The target is the gliding motility-associated protein GldM C-terminal domain-containing protein from Flavobacterium.

Target sequence: MKRLLLLFSLFFSLSFYGQNDQSEKQQTKEGCYVTINGIVQKGIVKMKKEQFKNMVIGYYINLQNQTVSDKAISFSIKIPGVQAEQIKGGKIDEHMYQKILRTASRGDKITFFDIKRNWKNSKFNGIICDGAAPLVIEIY

Starting binder sequence: MKKKPYKAVLFDNEGDEVLVEKFASFKEAKKFMKKKARKLGYNFYIKKLTEDGYEIIYFFDVAEDDE

Co-folded model of the target and the binder:
């Protein structure tokens, strides 16, 4: 956590030379994060059903001064009252999208979990999370 | 081989993994993880190691729990 780091002032001093030219609004703290359309998500995300059609699940890993971001190679999805299913790739397919439209209601929480990353191109071979942390989406 | 083919993952409401544990049987994994999930108010899933890697076999949603 930024508020707990005793090296906060030292970090600012060292980054003075290179960090002024640009910054992103994404969370850049070390960790293994899930992304939606390349944007890091943390906590419960609220979405309307139609946003699931074009949503791409991915990961952002920031560890050991290195970053890797890409779409998931597979993930699992849990809709309330429906058995969890594994989906290949980073997008839900038309079958799953229609199931969400048919089954999920406003206020329901849909969980994306077991979000797997591509180990072939990973700079973090075997020293970090297996993939992105679960993502919880509440329908509104 | 270690004979614990079931891997269970408990995660908090922000999606962070809180507990990762391996078990010899599905029944043992489910019983242990339900106790943790109910105490903390968190969800978990269980996956089973197969020849093709891990496959998801169970998801526990504490909000769907009748207890």
């Amino acid at each position: 956590m930024k508020r707990l780091l005793l090296l906060f002032s030292l970090f600012f001093s060292l980054s003075f030379y290179g960090q002024n030219d640009q910054s992103e609004k994404q969370q850049t703290k070390e960790g293994c994060y899930v992304t939606i359309n390349g944007i890091v998500q943390k906590g419960i995300v609220k979405m309307k059903k139609e946003q699931f059609k074009n949503m791409v699940i991915g990961y952002y890993i920031n560890l050991q001064n290195q970053t890797v971001s890409d779409k998931a190679i597979s993930f699992s999805i849990k809709i309330p009252g429906v058995q969890a299913e594994q989906i290949k790739g980073g997008k839900i397919d038309e079958h799953m999208y229609q199931k969400i439209l048919r089954t999920a209601s406003r206020g329901d929480k849909i969980t994306f979990f077991d979000i797997k990353r591509n180990w072939k191109n990973s700079k973090f071979n075997g020293i970090i999370c297996d993939g992105a942390a679960p993502l919880v989406i509440e329908i509104y | 081989m270690k004979k614990k083919p079931y891997k269970a993952v408990l995660f908090d409401n922000e999606g962070d993994e809180v507990l990762v544990e391996k078990f010899a049987s599905f029944k043992e994994a489910k019983k242990f993880m339900k106790k943790k999930a109910r105490k903390l108010g968190y969800n978990f899933y269980i996956k089973k190691l197969t020849e093709d890697g891990y496959e998801i076999i169970y998801f526990f949603d504490v909000a769907e729990d009748d207890e």

All structures and binding effects described here were computed, and none was measured.

## Round 1: Y45Q/K47I

Y45Q/K47I, in the binder's third strand, was predicted to disfavor binding. Y45 had rested against target F113 and D114, while K47 formed a salt bridge with D114. The variant could not be placed reliably on the target. Losing the ring, the charge or both may have been responsible, and the starting design remained the reference.

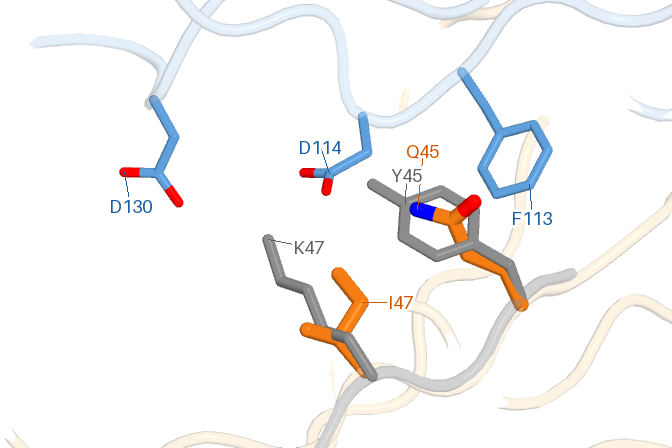
Y45Q/K47I laid onto the earlier pose near target F113, D114 and D130, with old side chains gray, new ones orange and target residues blue. Here and below, any dashes link polar atoms that lie close in one sampled model; the discussion ignores those that don't recur across predictions.

## Round 2: F11W/I56G/E64L

With F11W/I56G/E64L in place, the binder appeared to underperform the reference. F11, in the first strand, had lain against target T111 and P134, and I56, in the fourth, against F113 and D114. The loop residue E64 had paired with target K78 and hydrogen-bonded to the G81 backbone. No dependable binding mode emerged, so the larger ring, the missing side chain and the lost charge all remained suspects.

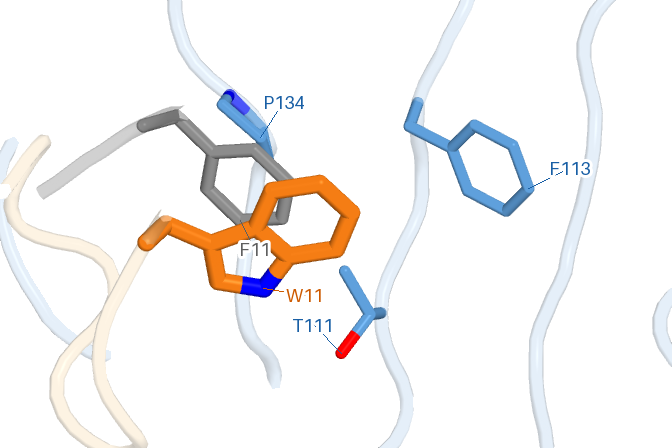
F11W with target T111, F113 and P134.

## Round 3: K3P/S25T/I56V

By the model's reckoning, K3P/S25T/I56V was a far stronger binder, and it became the reference. V56 met target F113 and D114 just as isoleucine had, despite being a carbon shorter. Binder loop positions 3 and 25 made no lasting target contact before or after. The contacts did not explain the gain, and no single substitution could be credited.

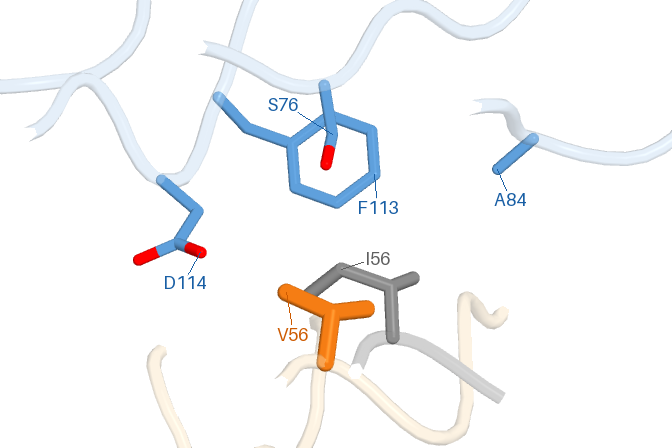
I56V with target S76, A84, F113 and D114.

## Round 4: K7R/E64A

Following K7R/E64A, predicted binding was much weaker. In the first strand, R7 preserved the lysine's salt bridge to target D130. A64, however, lost both the salt bridge to target K78 and the hydrogen bond to G81. The missing carboxylate was the likelier cause, though it was not tested alone. Neither substitution was kept.

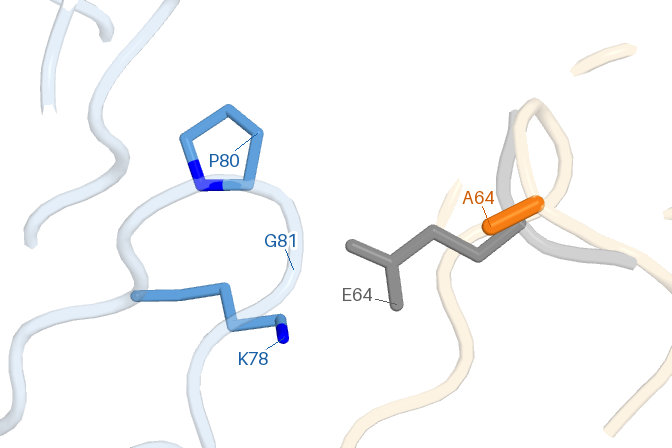
E64A with target K78, P80 and G81.

## Round 5: M33F

M33F, in the binder's first helix, favored binding in the prediction and was carried forward. Neither side chain engaged the target. A rigid aromatic ring might have supported the binder's own fold better than flexible methionine, but the interface offered no explanation.

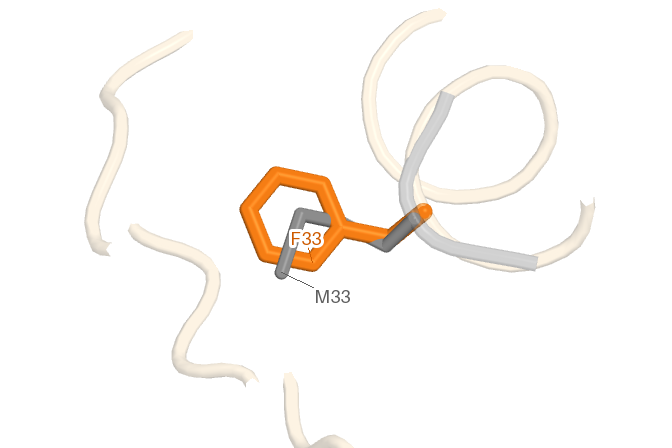
M33F, with no target residue close enough to be drawn.

## Round 6: E55A

With E55A, the binder appeared to roughly match the reference, which stayed unchanged. Glutamate and alanine at this fourth-strand position both only grazed target K116. The acid had formed no salt bridge with that lysine, which probably made it dispensable.

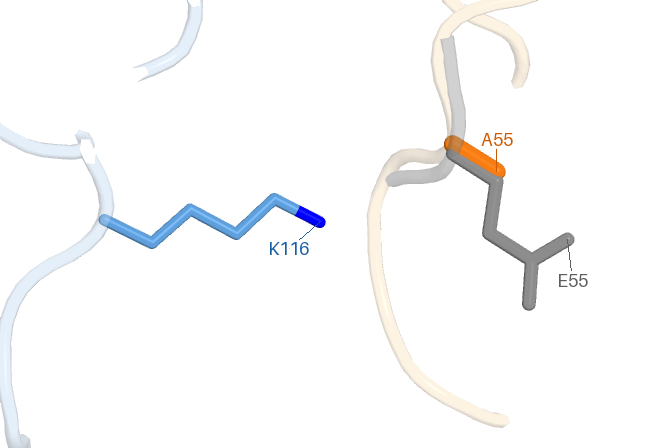
E55A beside target K116.

## Round 7: V20I/K47L/I57V

The V20I/K47L/I57V variant was modelled as a weaker binder and was set aside. In the reference, K47 bridged target D114 and D130. Leucine still touched D114 but could pair with neither acid, and binder Y45 also lost its contact with D114. Strand positions 20 and 57 had no stable target partner either way, making the lost positive charge the most plausible cause.

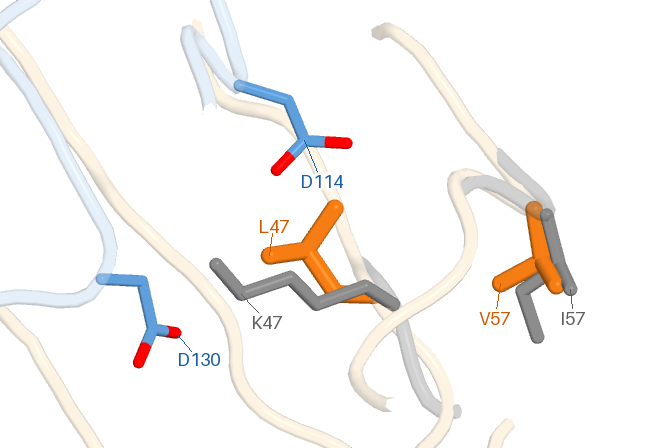
K47L and I57V with target D114 and D130.

## Round 8: F59L

After F59L, the binder was expected to bind far more weakly, and the substitution was dropped. F59, in the fourth strand, had sat against target K78, T111 and F113. With leucine, the model found no convincing arrangement of the complex. Hydrophobicity alone seemed insufficient where a flat ring had spanned that surface.

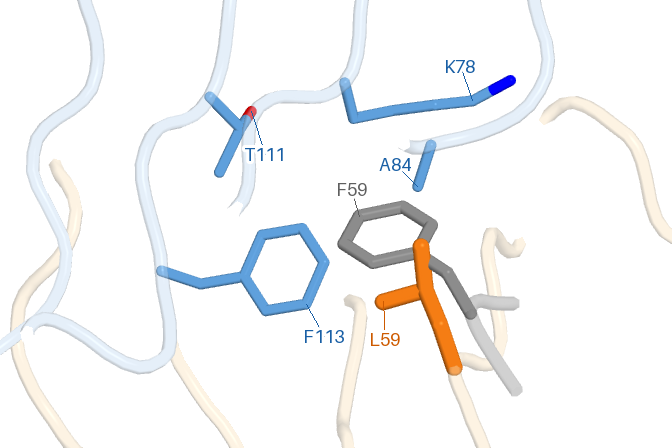
F59L with target K78, A84, T111 and F113.

## Round 9: F59V

F59V strongly disfavored predicted binding and was also discarded. The binder's placement was again uncertain. Valine suits a strand well, so the trouble more likely lay in its short side chain, which could hardly replace the ring against target K78, T111 and F113.

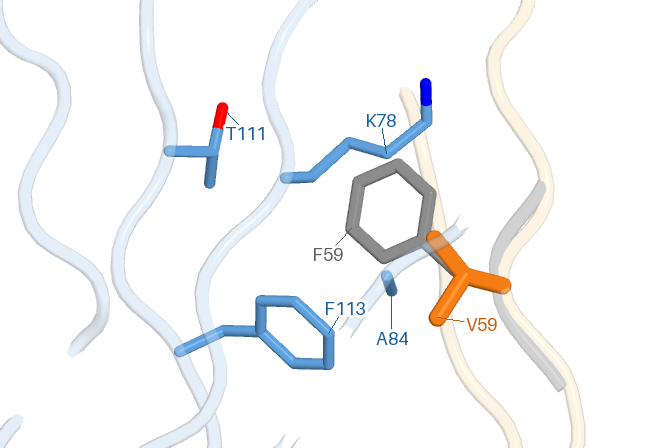
F59V laid onto the earlier pose, with target K78, A84, T111 and F113.

## Round 10: V20I/E51K

Carrying V20I/E51K, the binder appeared to outbind the reference and replaced it. Neither position 20, in the second strand, nor position 51, in a loop, held a persistent target contact before or after. Internal packing or the charge reversal might have helped, but the two could not be separated. V20I had also been present in round 7, which added to the suspicion on K47L there.

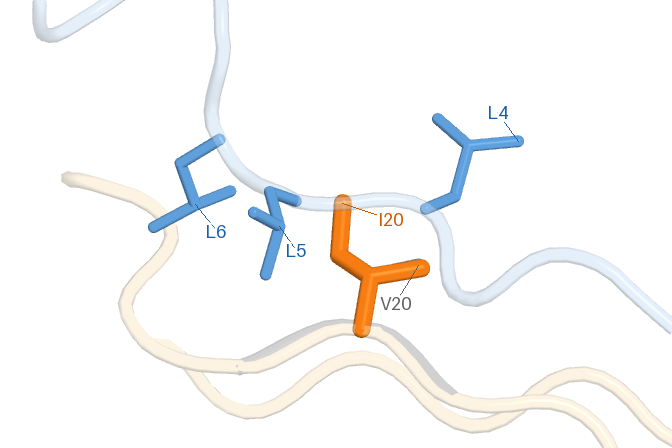
V20I, with the old binder laid onto the new pose, near target L4, L5 and L6.

## Round 11: N13T/E17M

The model judged N13T/E17M a weaker binder, and it was not retained. Both substitutions lay in a binder loop. T13 brushed target I44 and V136 as asparagine had, and M17 leaned on target P134 as glutamate had. These unchanged contacts left the decline unexplained, although a greasier side chain beside the proline evidently did not guarantee a gain.

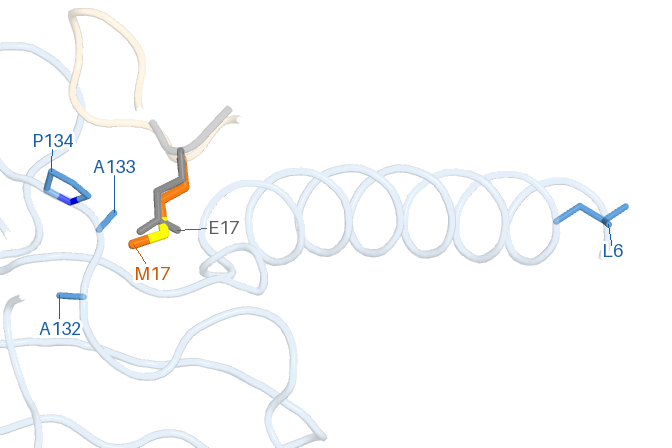
E17M with target L6, A132, A133 and P134.

## Round 12: I20M

Following I20M, computed binding fell sharply, so isoleucine stayed. Neither residue had a steady hold on the target, yet binder E17 lost its contact with target P134. A beta-branched residue at position 20, whether valine or isoleucine, may have braced the second strand and its neighboring loop in a way methionine could not.

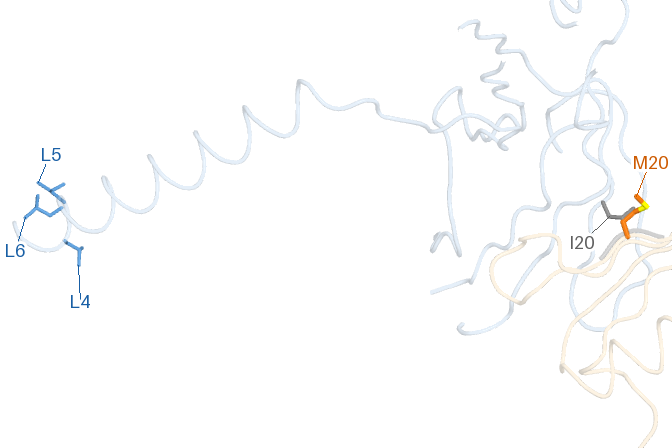
I20M near target L4, L5 and L6.

## Round 13: F59P

F59P was predicted to disfavor binding heavily and was rejected. No trustworthy model of the complex resulted. Like leucine and valine, proline removed the ring that had met target K78, T111 and F113. Lacking a backbone NH, it may also have disturbed the binder's sheet.

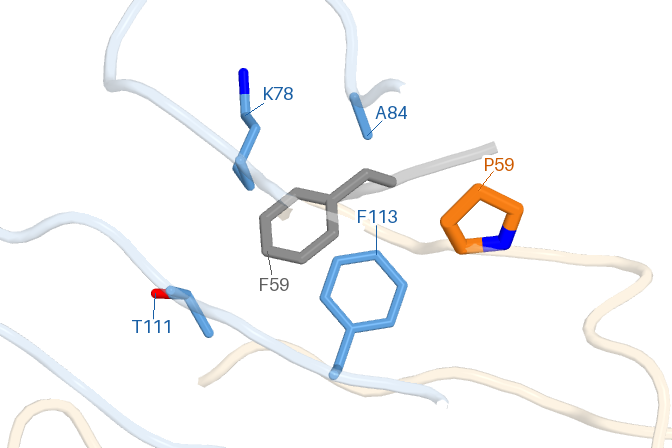
F59P with target K78, A84, T111 and F113.

## Round 14: Y45F

With Y45F, the binder appeared to fall far short of the reference, and tyrosine was kept. F45 still lay against target F113 and D114, so the contacts did not account for the drop. Only the hydroxyl had gone. It may have suited the polar surroundings of D114, although no hydrogen bond to the target had been identified for it.

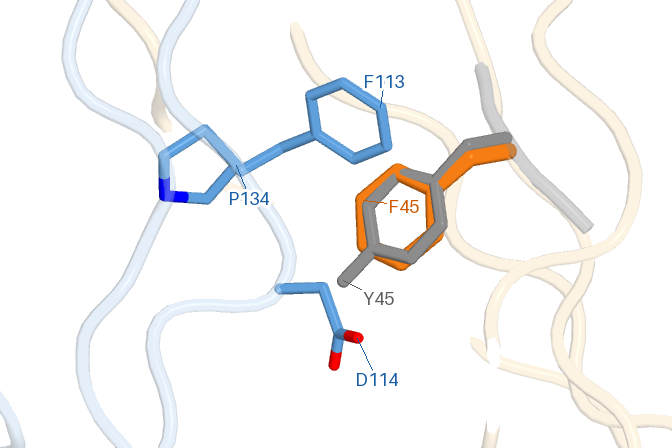
Y45F with target F113, D114 and P134.

## Round 15: E17G/L19N/K47S

By the model's estimate, E17G/L19N/K47S was a much weaker binder, and it went no further. G17 gave up the contact with target P134, S47 lost the salt bridges to target D114 and D130, and the binder shifted on the target. Position 19, in the second strand, had no regular target contact in either form. The result fitted a need for positive charge at 47, though all three substitutions could have contributed.

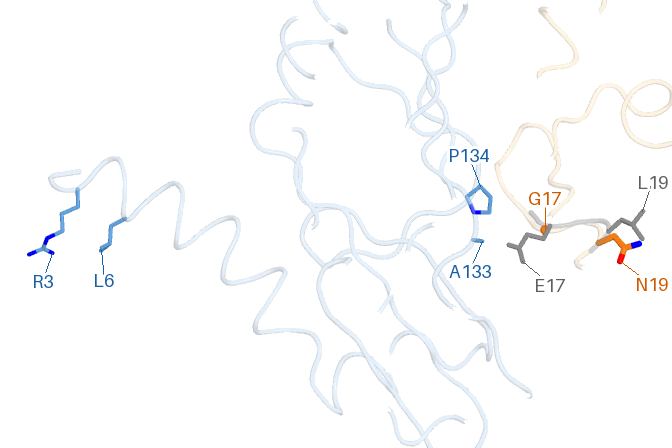
E17G and L19N with target R3, L6, A133 and P134.

## Round 16: F11L/E17K/I20Y

After F11L/E17K/I20Y, the binder was predicted to bind far more weakly, and the reference stood. L11 still reached target P134 but no longer T111, while K17 kept its contact with P134 despite the reversed charge. Y20, like isoleucine, made no sustained target contact. Reduced coverage at 11, the charge at 17 and the loss of beta-branching at 20 were all possible causes.

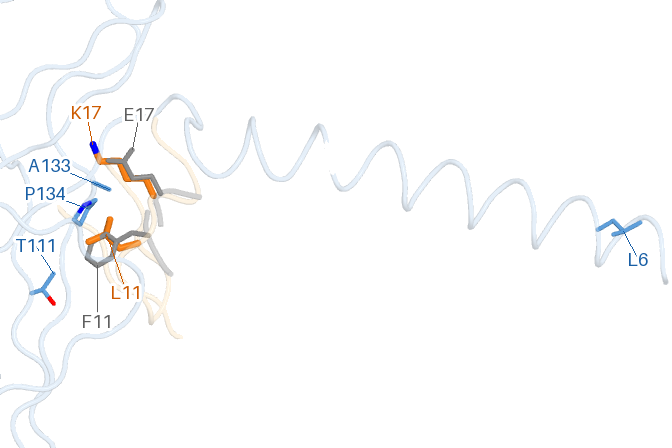
E17K and F11L with target L6, T111, A133 and P134.

## The final design

The best design was that of round 10, carrying K3P/V20I/S25T/M33F/E51K/I56V. It was predicted to bind far better than the starting design, with a confidently modelled interface.

Final binder sequence: MKPKPYKAVLFDNEGDEVLIEKFATFKEAKKFFKKKARKLGYNFYIKKLTKDGYEVIYFFDVAEDDE

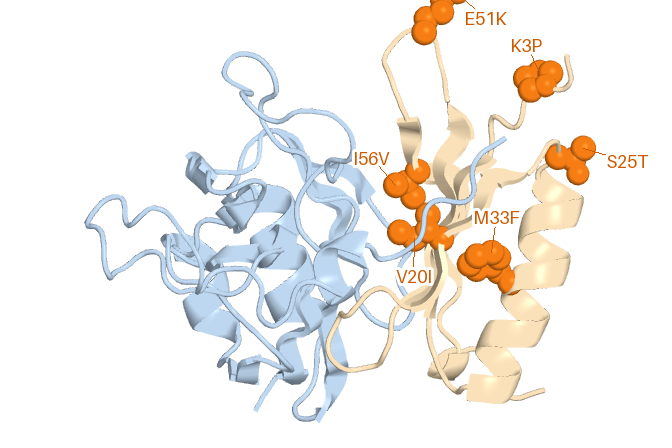
The final complex, with the target pale blue, the binder pale orange and side chains that differ from the start as orange spheres.

The predictions favor a binder that covers the target surface around T111 and F113 with rings and a compact hydrophobic residue. The clearest preferences, each from single substitutions, are phenylalanine at binder position 59 and tyrosine at 45. V56 joins them against target F113, and F11 spans target T111 and P134.

Around this patch, the predictions favor complementary charges: binder K47 against target D114 and D130, K7 against D130, and E64 against K78 and the G81 backbone. These were changed only in combination, so their individual importance is less certain. At the edges, binder E14 meets target G43, E17 meets P134, and the Y54 backbone hydrogen-bonds to K116.

The changes to avoid are replacing the ring at 59, removing the hydroxyl at 45 and, probably, neutralizing 47 or 64. Away from the interface, the predictions favor phenylalanine at 33 and a beta-branched residue at 20. Five of the six retained substitutions had no lasting target contact, suggesting that this target is best approached by preserving the interface chemistry and refining the scaffold behind it.